Designing a nanobody against a bacterial HIT domain protein

How does a small binder hold a surface made mostly of loops, where charged groups lie among histidines and nonpolar side chains? Covering nonpolar atoms helps binding, but covering a charge costs it its water and usually calls for a polar partner. This site on a bacterial HIT domain-containing protein poses that problem to a nanobody. All structures and outcomes here are computed predictions, and none comes from an experiment.

Target sequence: MSEFELDSRLATDSVLVAEGPLSQVRLMNDERFPWLVLVPRLAGVTEWIELDGEQQDKLRTELNRACKALKGADGVEKINIGALGNIVRQLHFHVIGRHDGDPAWPGPVWGSGPAHRYEAAALDQHVAYWKERLGYPAHT

Starting nanobody: EVQLVESGGGVVQPGGSLRLSCVASRINFSVRIMAWYRQTPGNQRDWLATITPSGYANYADSVKGRFTVSRDNAKNTVYLQMNSLRPEDTALYYCRDIYWGYWGQGTLVTVSS

Computed backbone of the complex, before any changes:
Amino acid sequence: MSEFELDSRLATDSVLVAEGPLSQVRLMNDERFPWLVLVPRLAGVTEWIELDGEQQDKLRTELNRACKALKGADGVEKINIGALGNIVRQLHFHVIGRHDGDPAWPGPVWGSGPAHRYEAAALDQHVAYWKERLGYPAHT
Amino acid sequence: EVQLVESGGGVVQPGGSLRLSCVASRINFSVRIMAWYRQTPGNQRDWLATITPSGYANYADSVKGRFTVSRDNAKNTVYLQMNSLRPEDTALYYCRDIYWGYWGQGTLVTVSS
Repeated sequence: MSEFELDSRLATDSVLVAEGPLSQVRLMNDERFPWLVLVPRLAGVTEWIELDGEQQDKLRTELNRACKALKGADGVEKINIGALGNIVRQLHFHVIGRHDGDPAWPGPVWGSGPAHRYEAAALDQHVAYWKERLGYPAHT
Repeated sequence: EVQLVESGGGVVQPGGSLRLSCVASRINFSVRIMAWYRQTPGNQRDWLATITPSGYANYADSVKGRFTVSRDNAKNTVYLQMNSLRPEDTALYYCRDIYWGYWGQGTLVTVSS
């Protein structure tokens, strides 16, 4: 298939929250952090510099919206943004709400210990919460 | 309409123990991440502990080993067990539904000899 396909690790480790103009916005299944991931729906793209100007503008707008959604939540004091890709090569940006009481503070979330998955009902409620805060129009 | 009501505060001697409770109403408590904070006069509220729906807990260094957070989802209640209390633990203690932003009214703990 030449169409976009979400990396299997991202599919396993996150759930869809919303669709932006370029990217899926997903919630990482780790209840320790309010942790969003933006995945451009582009086949074969692994690096930011592979995006053309219009694509970069769309992703920048999506990143800004994710940051505003997270920063607007009361418990979030700082935003961390990162693109790693050493293991999951598909281009994806992490946008993570942080506070001085979270389990990894002041260090990065990566390497801070194993994920603690949400229970199903909790996951659903947190997905709905971030979807509402992101404010994208409903799509089918 | 949402209420978080703390209780269990009081006066205790140094080295003593107290157990605080926070009862939630009109929220879906079992899926919420709950936290405890405290505040001394003239200062910001300080984070003490966070507990996830599944019971994963995290603590501020200042209370680690002395304080234990727990929850009873059937009773819509989060607890803070405070042991080896010190005069500097004197504060107004709050529970919080951390990401939805609700606060309780606070319960006063005084540690004095």

Numbering runs sequentially along each chain rather than by an antibody scheme. Mutations are always in the binder, and each trial modifies the running best, at first the starting design. That design has no reliable pose, so its residues have no assignable contacts.

What happens when T52S/Y56S shrinks two CDR2 side chains? The variant is inferior by the score, and its pose is also uncertain. It gives up a methyl group and an aromatic ring, but no contacts are available to explain the result.

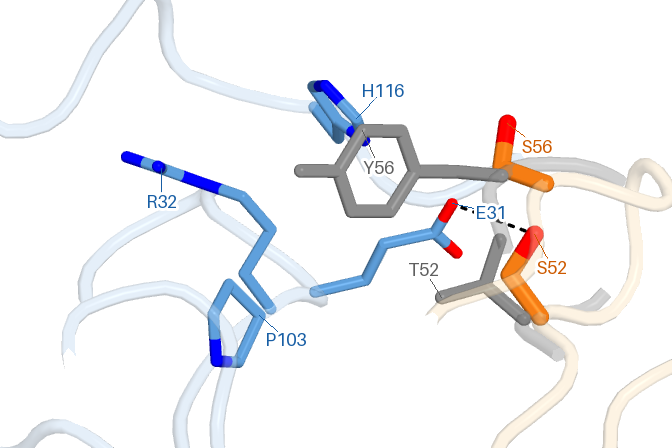
T52S/Y56S near target E31, R32, P103 and H116, with old side chains gray, new ones orange and target residues blue. Dashes in these pictures mark polar contacts in a single prediction; the text counts only contacts that most of the models share.

How does R32Q/W100Y fare, removing a charge from CDR1 and fitting a smaller ring in CDR3? The calculation disfavors it. With no settled pose, neither mutation can be tied to an interaction.

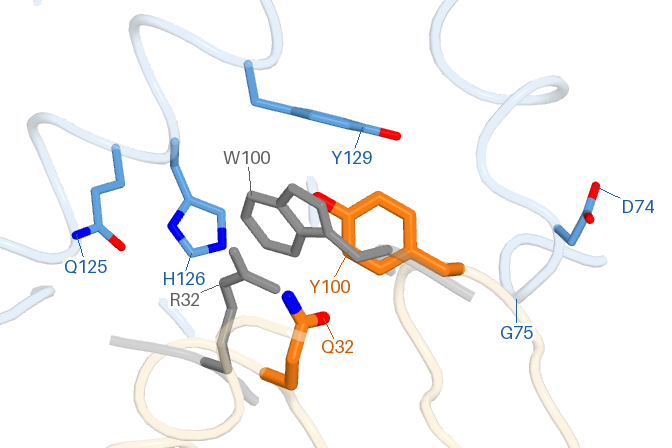
R32Q/W100Y near target D74, G75, Q125, H126 and Y129.

What if that tyrosine is paired with a slightly larger CDR1 side chain, in V31I/W100Y? This comes out behind in the prediction, again without a dependable pose. W100Y appears in two losing pairs, but has not been tested alone.

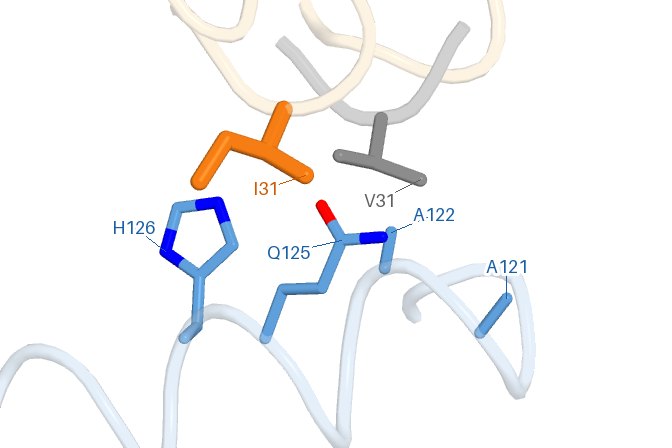
V31I beside target A121, A122, Q125 and H126.

What comes of placing neighboring aromatic rings in CDR1 with R32Y/I33F? By the model, the nanobody is less likely to bind. Rings offer broad packing surfaces, yet no reliable arrangement emerges, and the starting design remains the running best.

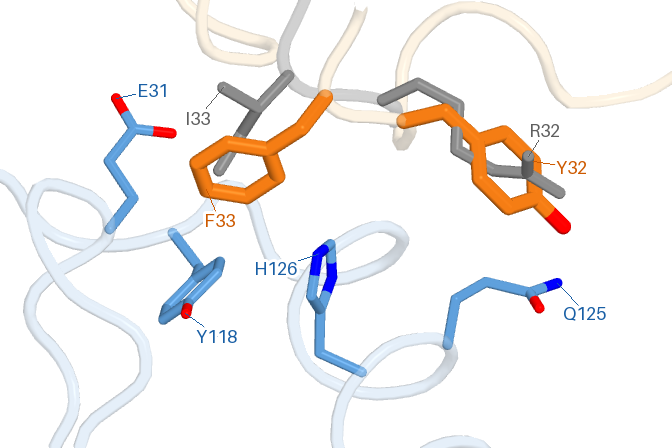
R32Y/I33F near target E31, Y118, Q125 and H126.

How does the starting design respond to P53S/R96K, which replaces a CDR2 proline and exchanges one positive CDR3 side chain for another? It comes out far ahead in the prediction, and the variant becomes the running best. A defined pose appears, with binder K96 packing against target D74 and forming a salt bridge to it. Binder S53 brushes target E31, E119 and A122. Lysine may fit the aspartate better than arginine does, and serine may let CDR2 relax, but their contributions cannot be separated.

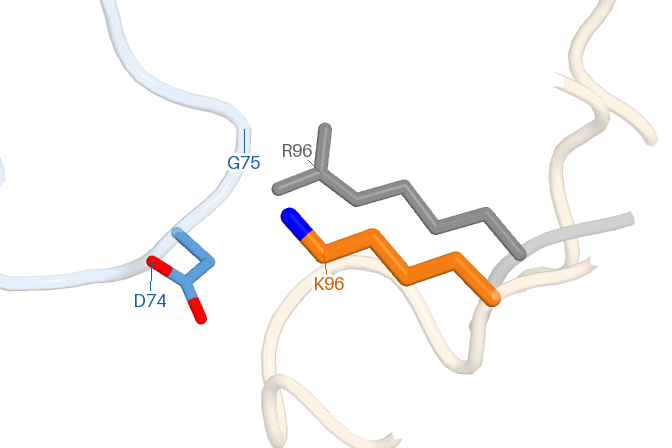
R96K beside target D74 and G75.

Binder Y56 now packs against target R32, P103 and H116, while binder I98 grazes target D74 and G75. What does Y56H/I98R do? The variant is far inferior by the score and loses its defined pose. Histidine offers less packing surface, and arginine may crowd binder K96 with another positive charge, even with an aspartate nearby.

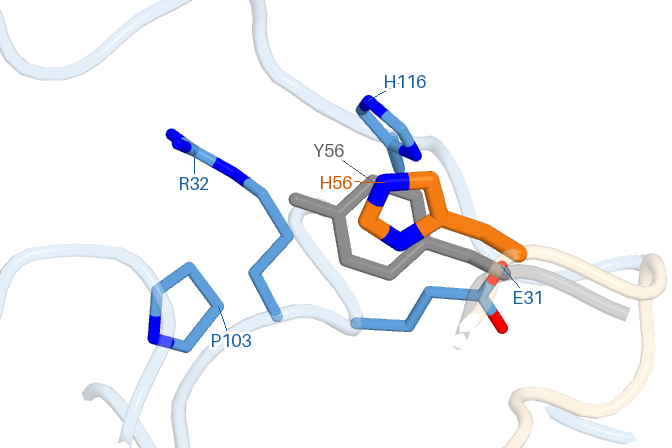
Y56H with target E31, R32, P103 and H116.

What about S54E/Y56F, given that binder S54 hydrogen-bonds to target E31 and binder Y56 lies against target R32, P103 and H116? The calculation strongly disfavors it, and no trustworthy pose remains. A glutamate facing a glutamate suggests repulsion, although the missing tyrosine hydroxyl could also matter.

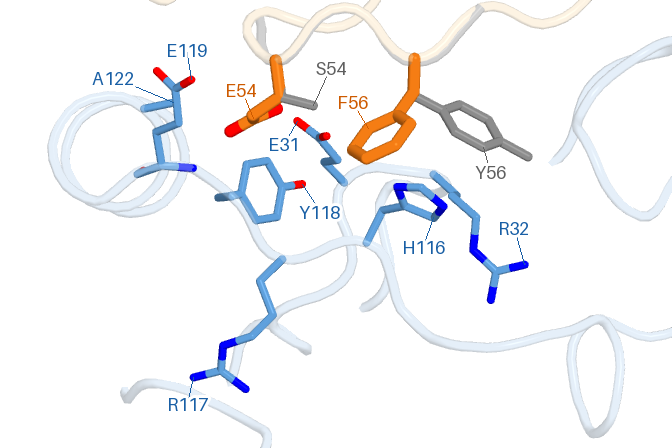
S54E/Y56F laid onto the earlier design's pose, near target E31, R32, H116 and E119.

Binder Y99 packs on target P34 and Y129 and makes a backbone hydrogen bond to the latter, while binder I98 only skims target D74 and G75. How does I98P/Y99F turn out? By the model, it is much less likely to bind, and its placement becomes uncertain. Proline restricts the backbone and has no amide hydrogen, so it may distort CDR3. Y99F's share is unknown.

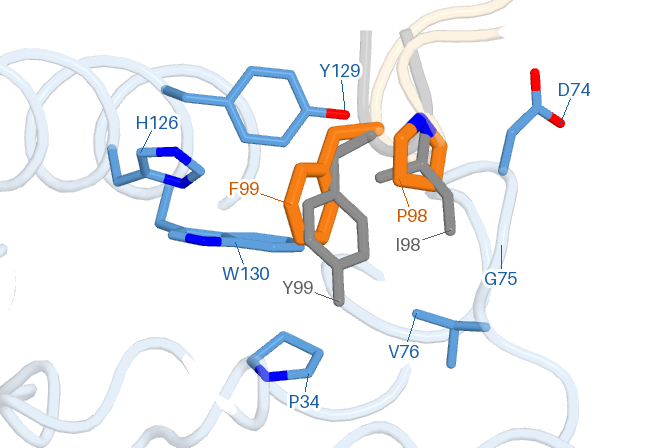
I98P/Y99F laid onto the earlier design's pose, near target P34, D74, G75 and Y129.

What follows from N28D/I98F, where binder N28 lightly touches target Q125 and binder I98 lightly touches target D74 and G75? The pair is superior by the score and becomes the running best. Binder F98 packs against target G75 and H99, while binder D28 stays marginal. Elsewhere, binder R32 gains packing on target Q125, and binder W100 loses it on target H126. The flat ring plausibly reaches surface that isoleucine missed, though the trial does not isolate it.

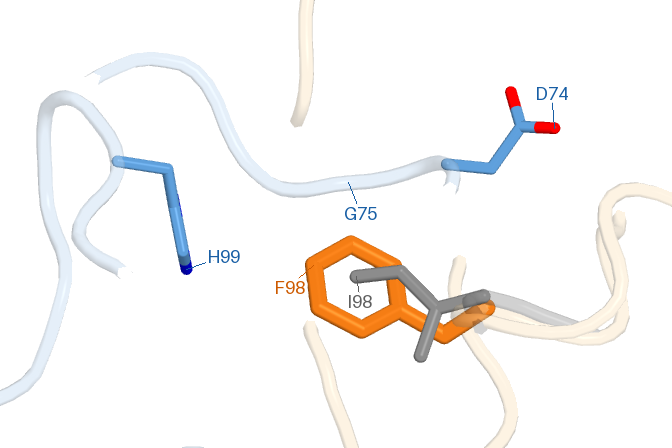
I98F beside target D74, G75 and H99.

Binder G101 just reaches target D74, and binder Y99 retains its packing on target P34 and Y129 and its backbone bond. What is the effect of Y99F/G101L? The prediction is about level, so the running best stays. The pose changes, however: binder F99 packs on target A73, Y129 and W130, and binder L101 on target E31 and R32. New packing may offset what is lost. Evidently Y99F need not lower the score, at least in this combination.

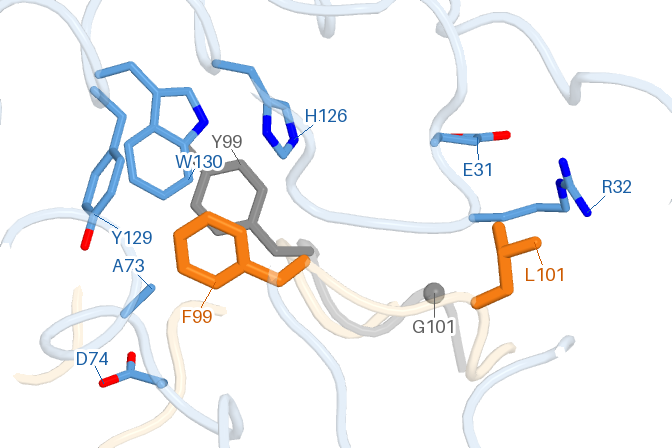
Y99F/G101L with the old binder laid onto the new pose, near target E31, R32, A73, Y129 and W130.

What if I33Y/F98A adds a ring to CDR1 and takes one from CDR3? Binder I33 grazes target E31 and H126, and binder F98 rests on target G75 and H99. The variant falls far behind in the prediction, with no reliable pose. Alanine cannot cover what phenylalanine did, and tyrosine may be too bulky at position 33.

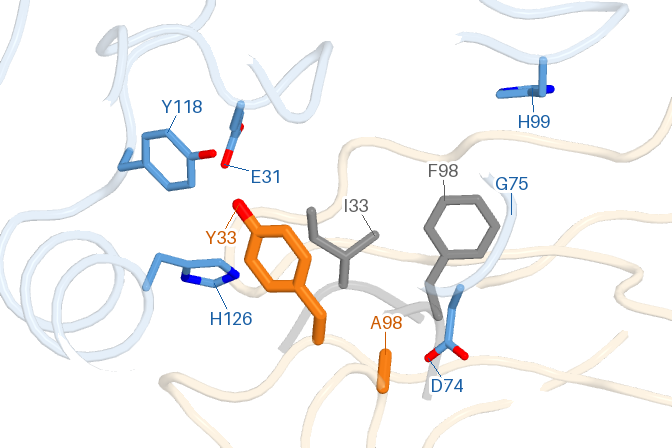
I33Y/F98A near target E31, D74, G75, H99 and H126.

Binder S54 hydrogen-bonds to target E31 and packs on target E119, and binder K96 pairs with target D74. How does S54I/K96R compare? It is heavily disfavored by the calculation, and the pose is no longer defined. Isoleucine puts hydrocarbon beside carboxylates and cannot supply serine's hydroxyl. Arginine keeps the charge but changes its shape, so either mutation could be responsible.

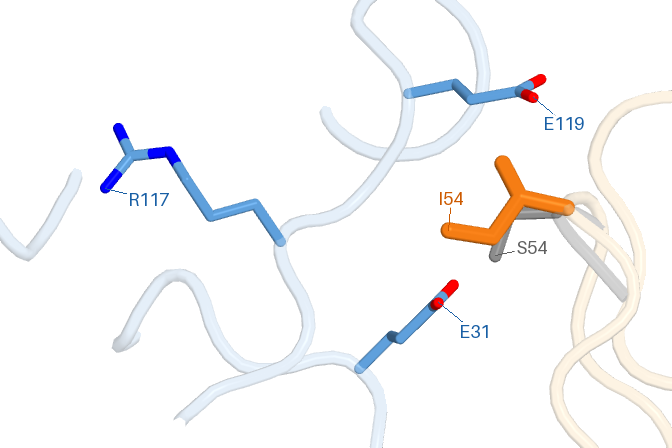
S54I laid onto the earlier design's pose, beside target E31, R117 and E119.

Where does D28S/W100F lead, when binder D28 hardly touches target Q125 and binder W100 packs on target Q125 and Y129? The model makes this variant more likely to bind, and it becomes the running best. Binder F100 keeps the same packing partners, binder S28 has no steady contact, and binder R32 stops packing on target Q125. The contacts do not explain the gain. The smaller ring may sit more easily against the helix, or shedding a negative charge may suit this acid-rich site.

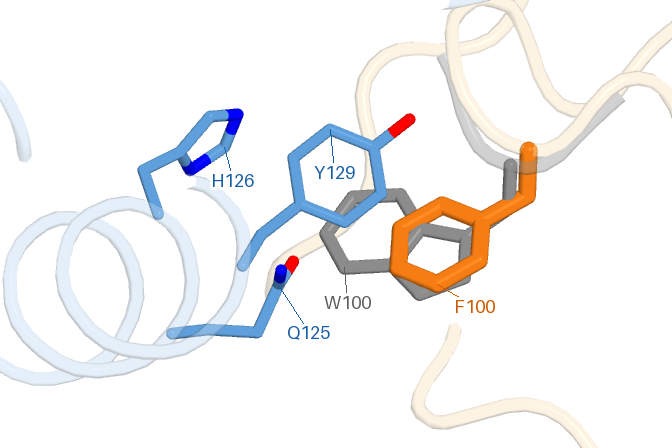
W100F against target Q125, H126 and Y129.

Binder S53 brushes target E31, E119 and A122, and binder Y59 brushes target G101. What does S53G/Y59T do? The result is far inferior by the score. Neither new residue keeps a steady contact, and binder Y99 loses a backbone-to-backbone hydrogen bond with target D74. That distant loss suggests these lightly touching residues help position the binder, perhaps by shaping CDR2.

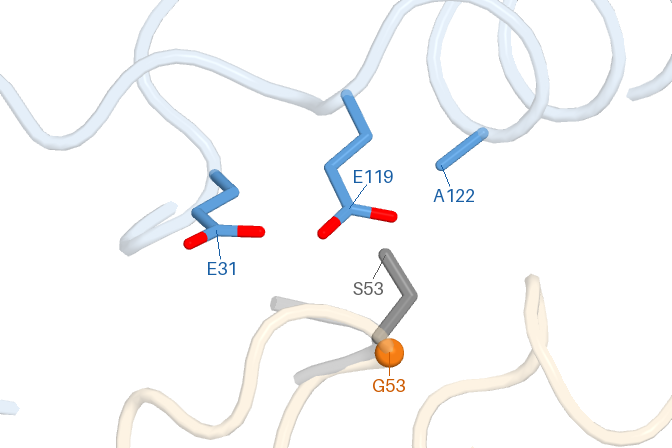
S53G near target E31, E119 and A122.

What happens if S53E/S54Y enlarges both serines, the first grazing target E31, E119 and A122, the second bonded to target E31 and packed on target E119? Binding becomes much less likely by the model, and no clear pose is found. Charge repulsion from the glutamate and crowding from the tyrosine are both plausible.

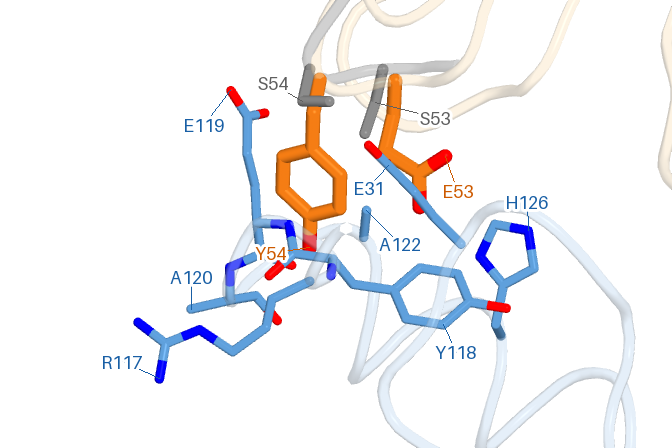
S53E/S54Y laid onto the earlier design's pose, near target E31, E119, A122 and H126.

How does F98L/G101S fare, with binder F98 packed on target G75 and H99 and binder G101 at the edge of target D74? It comes out behind in the prediction. Binder L98 only grazes target D74 and G75, as isoleucine did. Binder S101 remains marginal, and binder Y99 gains packing on target W130. Losing contact with target H99 supports the inference that position 98 benefits from a ring, though G101S may contribute.

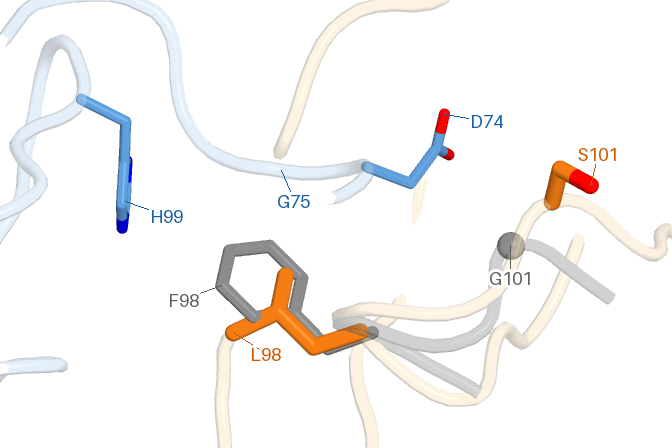
F98L/G101S near target D74, G75 and H99.

What about S54A/Y56N, which alters the serine touching target E31 and E119 and the tyrosine lying on target R32, P103 and H116? The calculation disfavors it by a wide margin. The binder adopts another pose, in which neither new residue makes steady contact. Removing the hydroxyl and the ring together probably leaves CDR2 with too little hold.

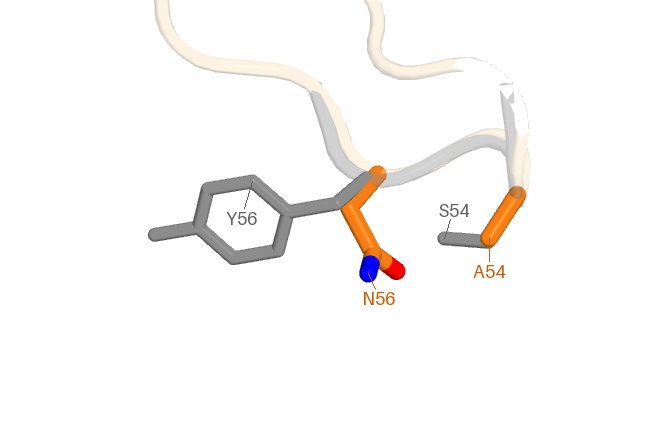
S54A/Y56N, with the old binder laid onto the new pose and no target residue close enough to draw.

Binder S53 sits lightly by target E31, E119 and A122, and binder Y56 covers target R32, P103 and H116. What is the outcome of S53T/Y56H? The variant is far inferior by the score and lacks a dependable pose. Histidine at position 56 has now accompanied two large losses, which hints that it replaces tyrosine poorly, but threonine's branch may also crowd the loop.

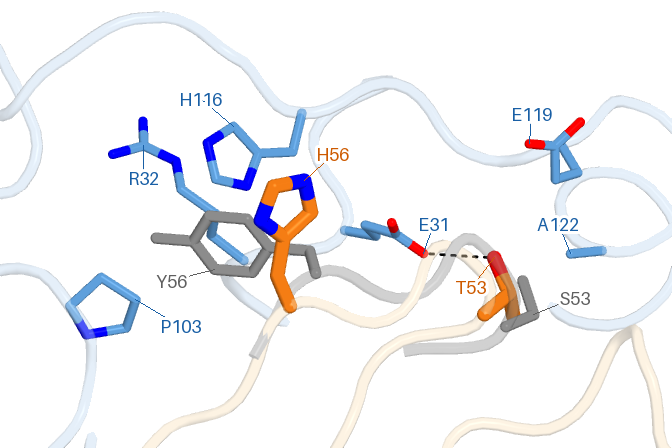
S53T/Y56H near target E31, R32, P103, H116, E119 and A122.

The overall best is the design from the D28S/W100F trial, which differs from the start by N28S/P53S/R96K/I98F/W100F. It comes out far ahead of the start in the prediction, and its modelled interface is moderately confident.

Final nanobody: EVQLVESGGGVVQPGGSLRLSCVASRISFSVRIMAWYRQTPGNQRDWLATITSSGYANYADSVKGRFTVSRDNAKNTVYLQMNSLRPEDTALYYCKDFYFGYWGQGTLVTVSS

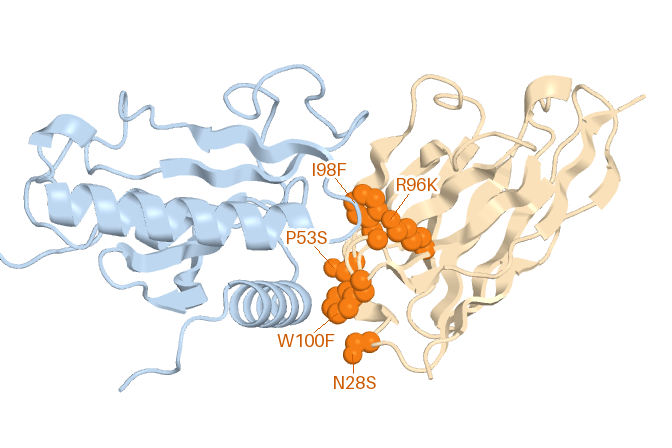
The final complex, with the target pale blue, the binder pale orange and side chains that differ from the start as orange spheres.

For this target, the predictions favor polar partners for its carboxylates, with aromatic packing around them. In CDR3, binder K96 supplies a salt bridge to target D74, and binder F98 covers target G75 and H99. Binder Y99 packs on target P34, H126 and Y129 while its backbone bonds to target D74 and Y129, and binder F100 lies against target Q125 and Y129.

In CDR2, the predictions favor small hydroxyl-bearing residues: binder T52 and S54 hydrogen-bond to target E31, with serine between them at position 53. Binder Y56 spreads its ring over target R32, P103 and H116, and binder N58 bonds to the backbone of target G101. Binder V31 and I33 add nonpolar packing along the target's helix, and the binder's framework W47 rests on target H99 and G101.

The calculations argue against acidic or bulky residues at binder positions 53 and 54, glycine at 53, replacing the tyrosine at 56, returning to arginine at 96, and giving up the ring at 98. Because every trial changes a pair of residues, these preferences are inferences from combinations.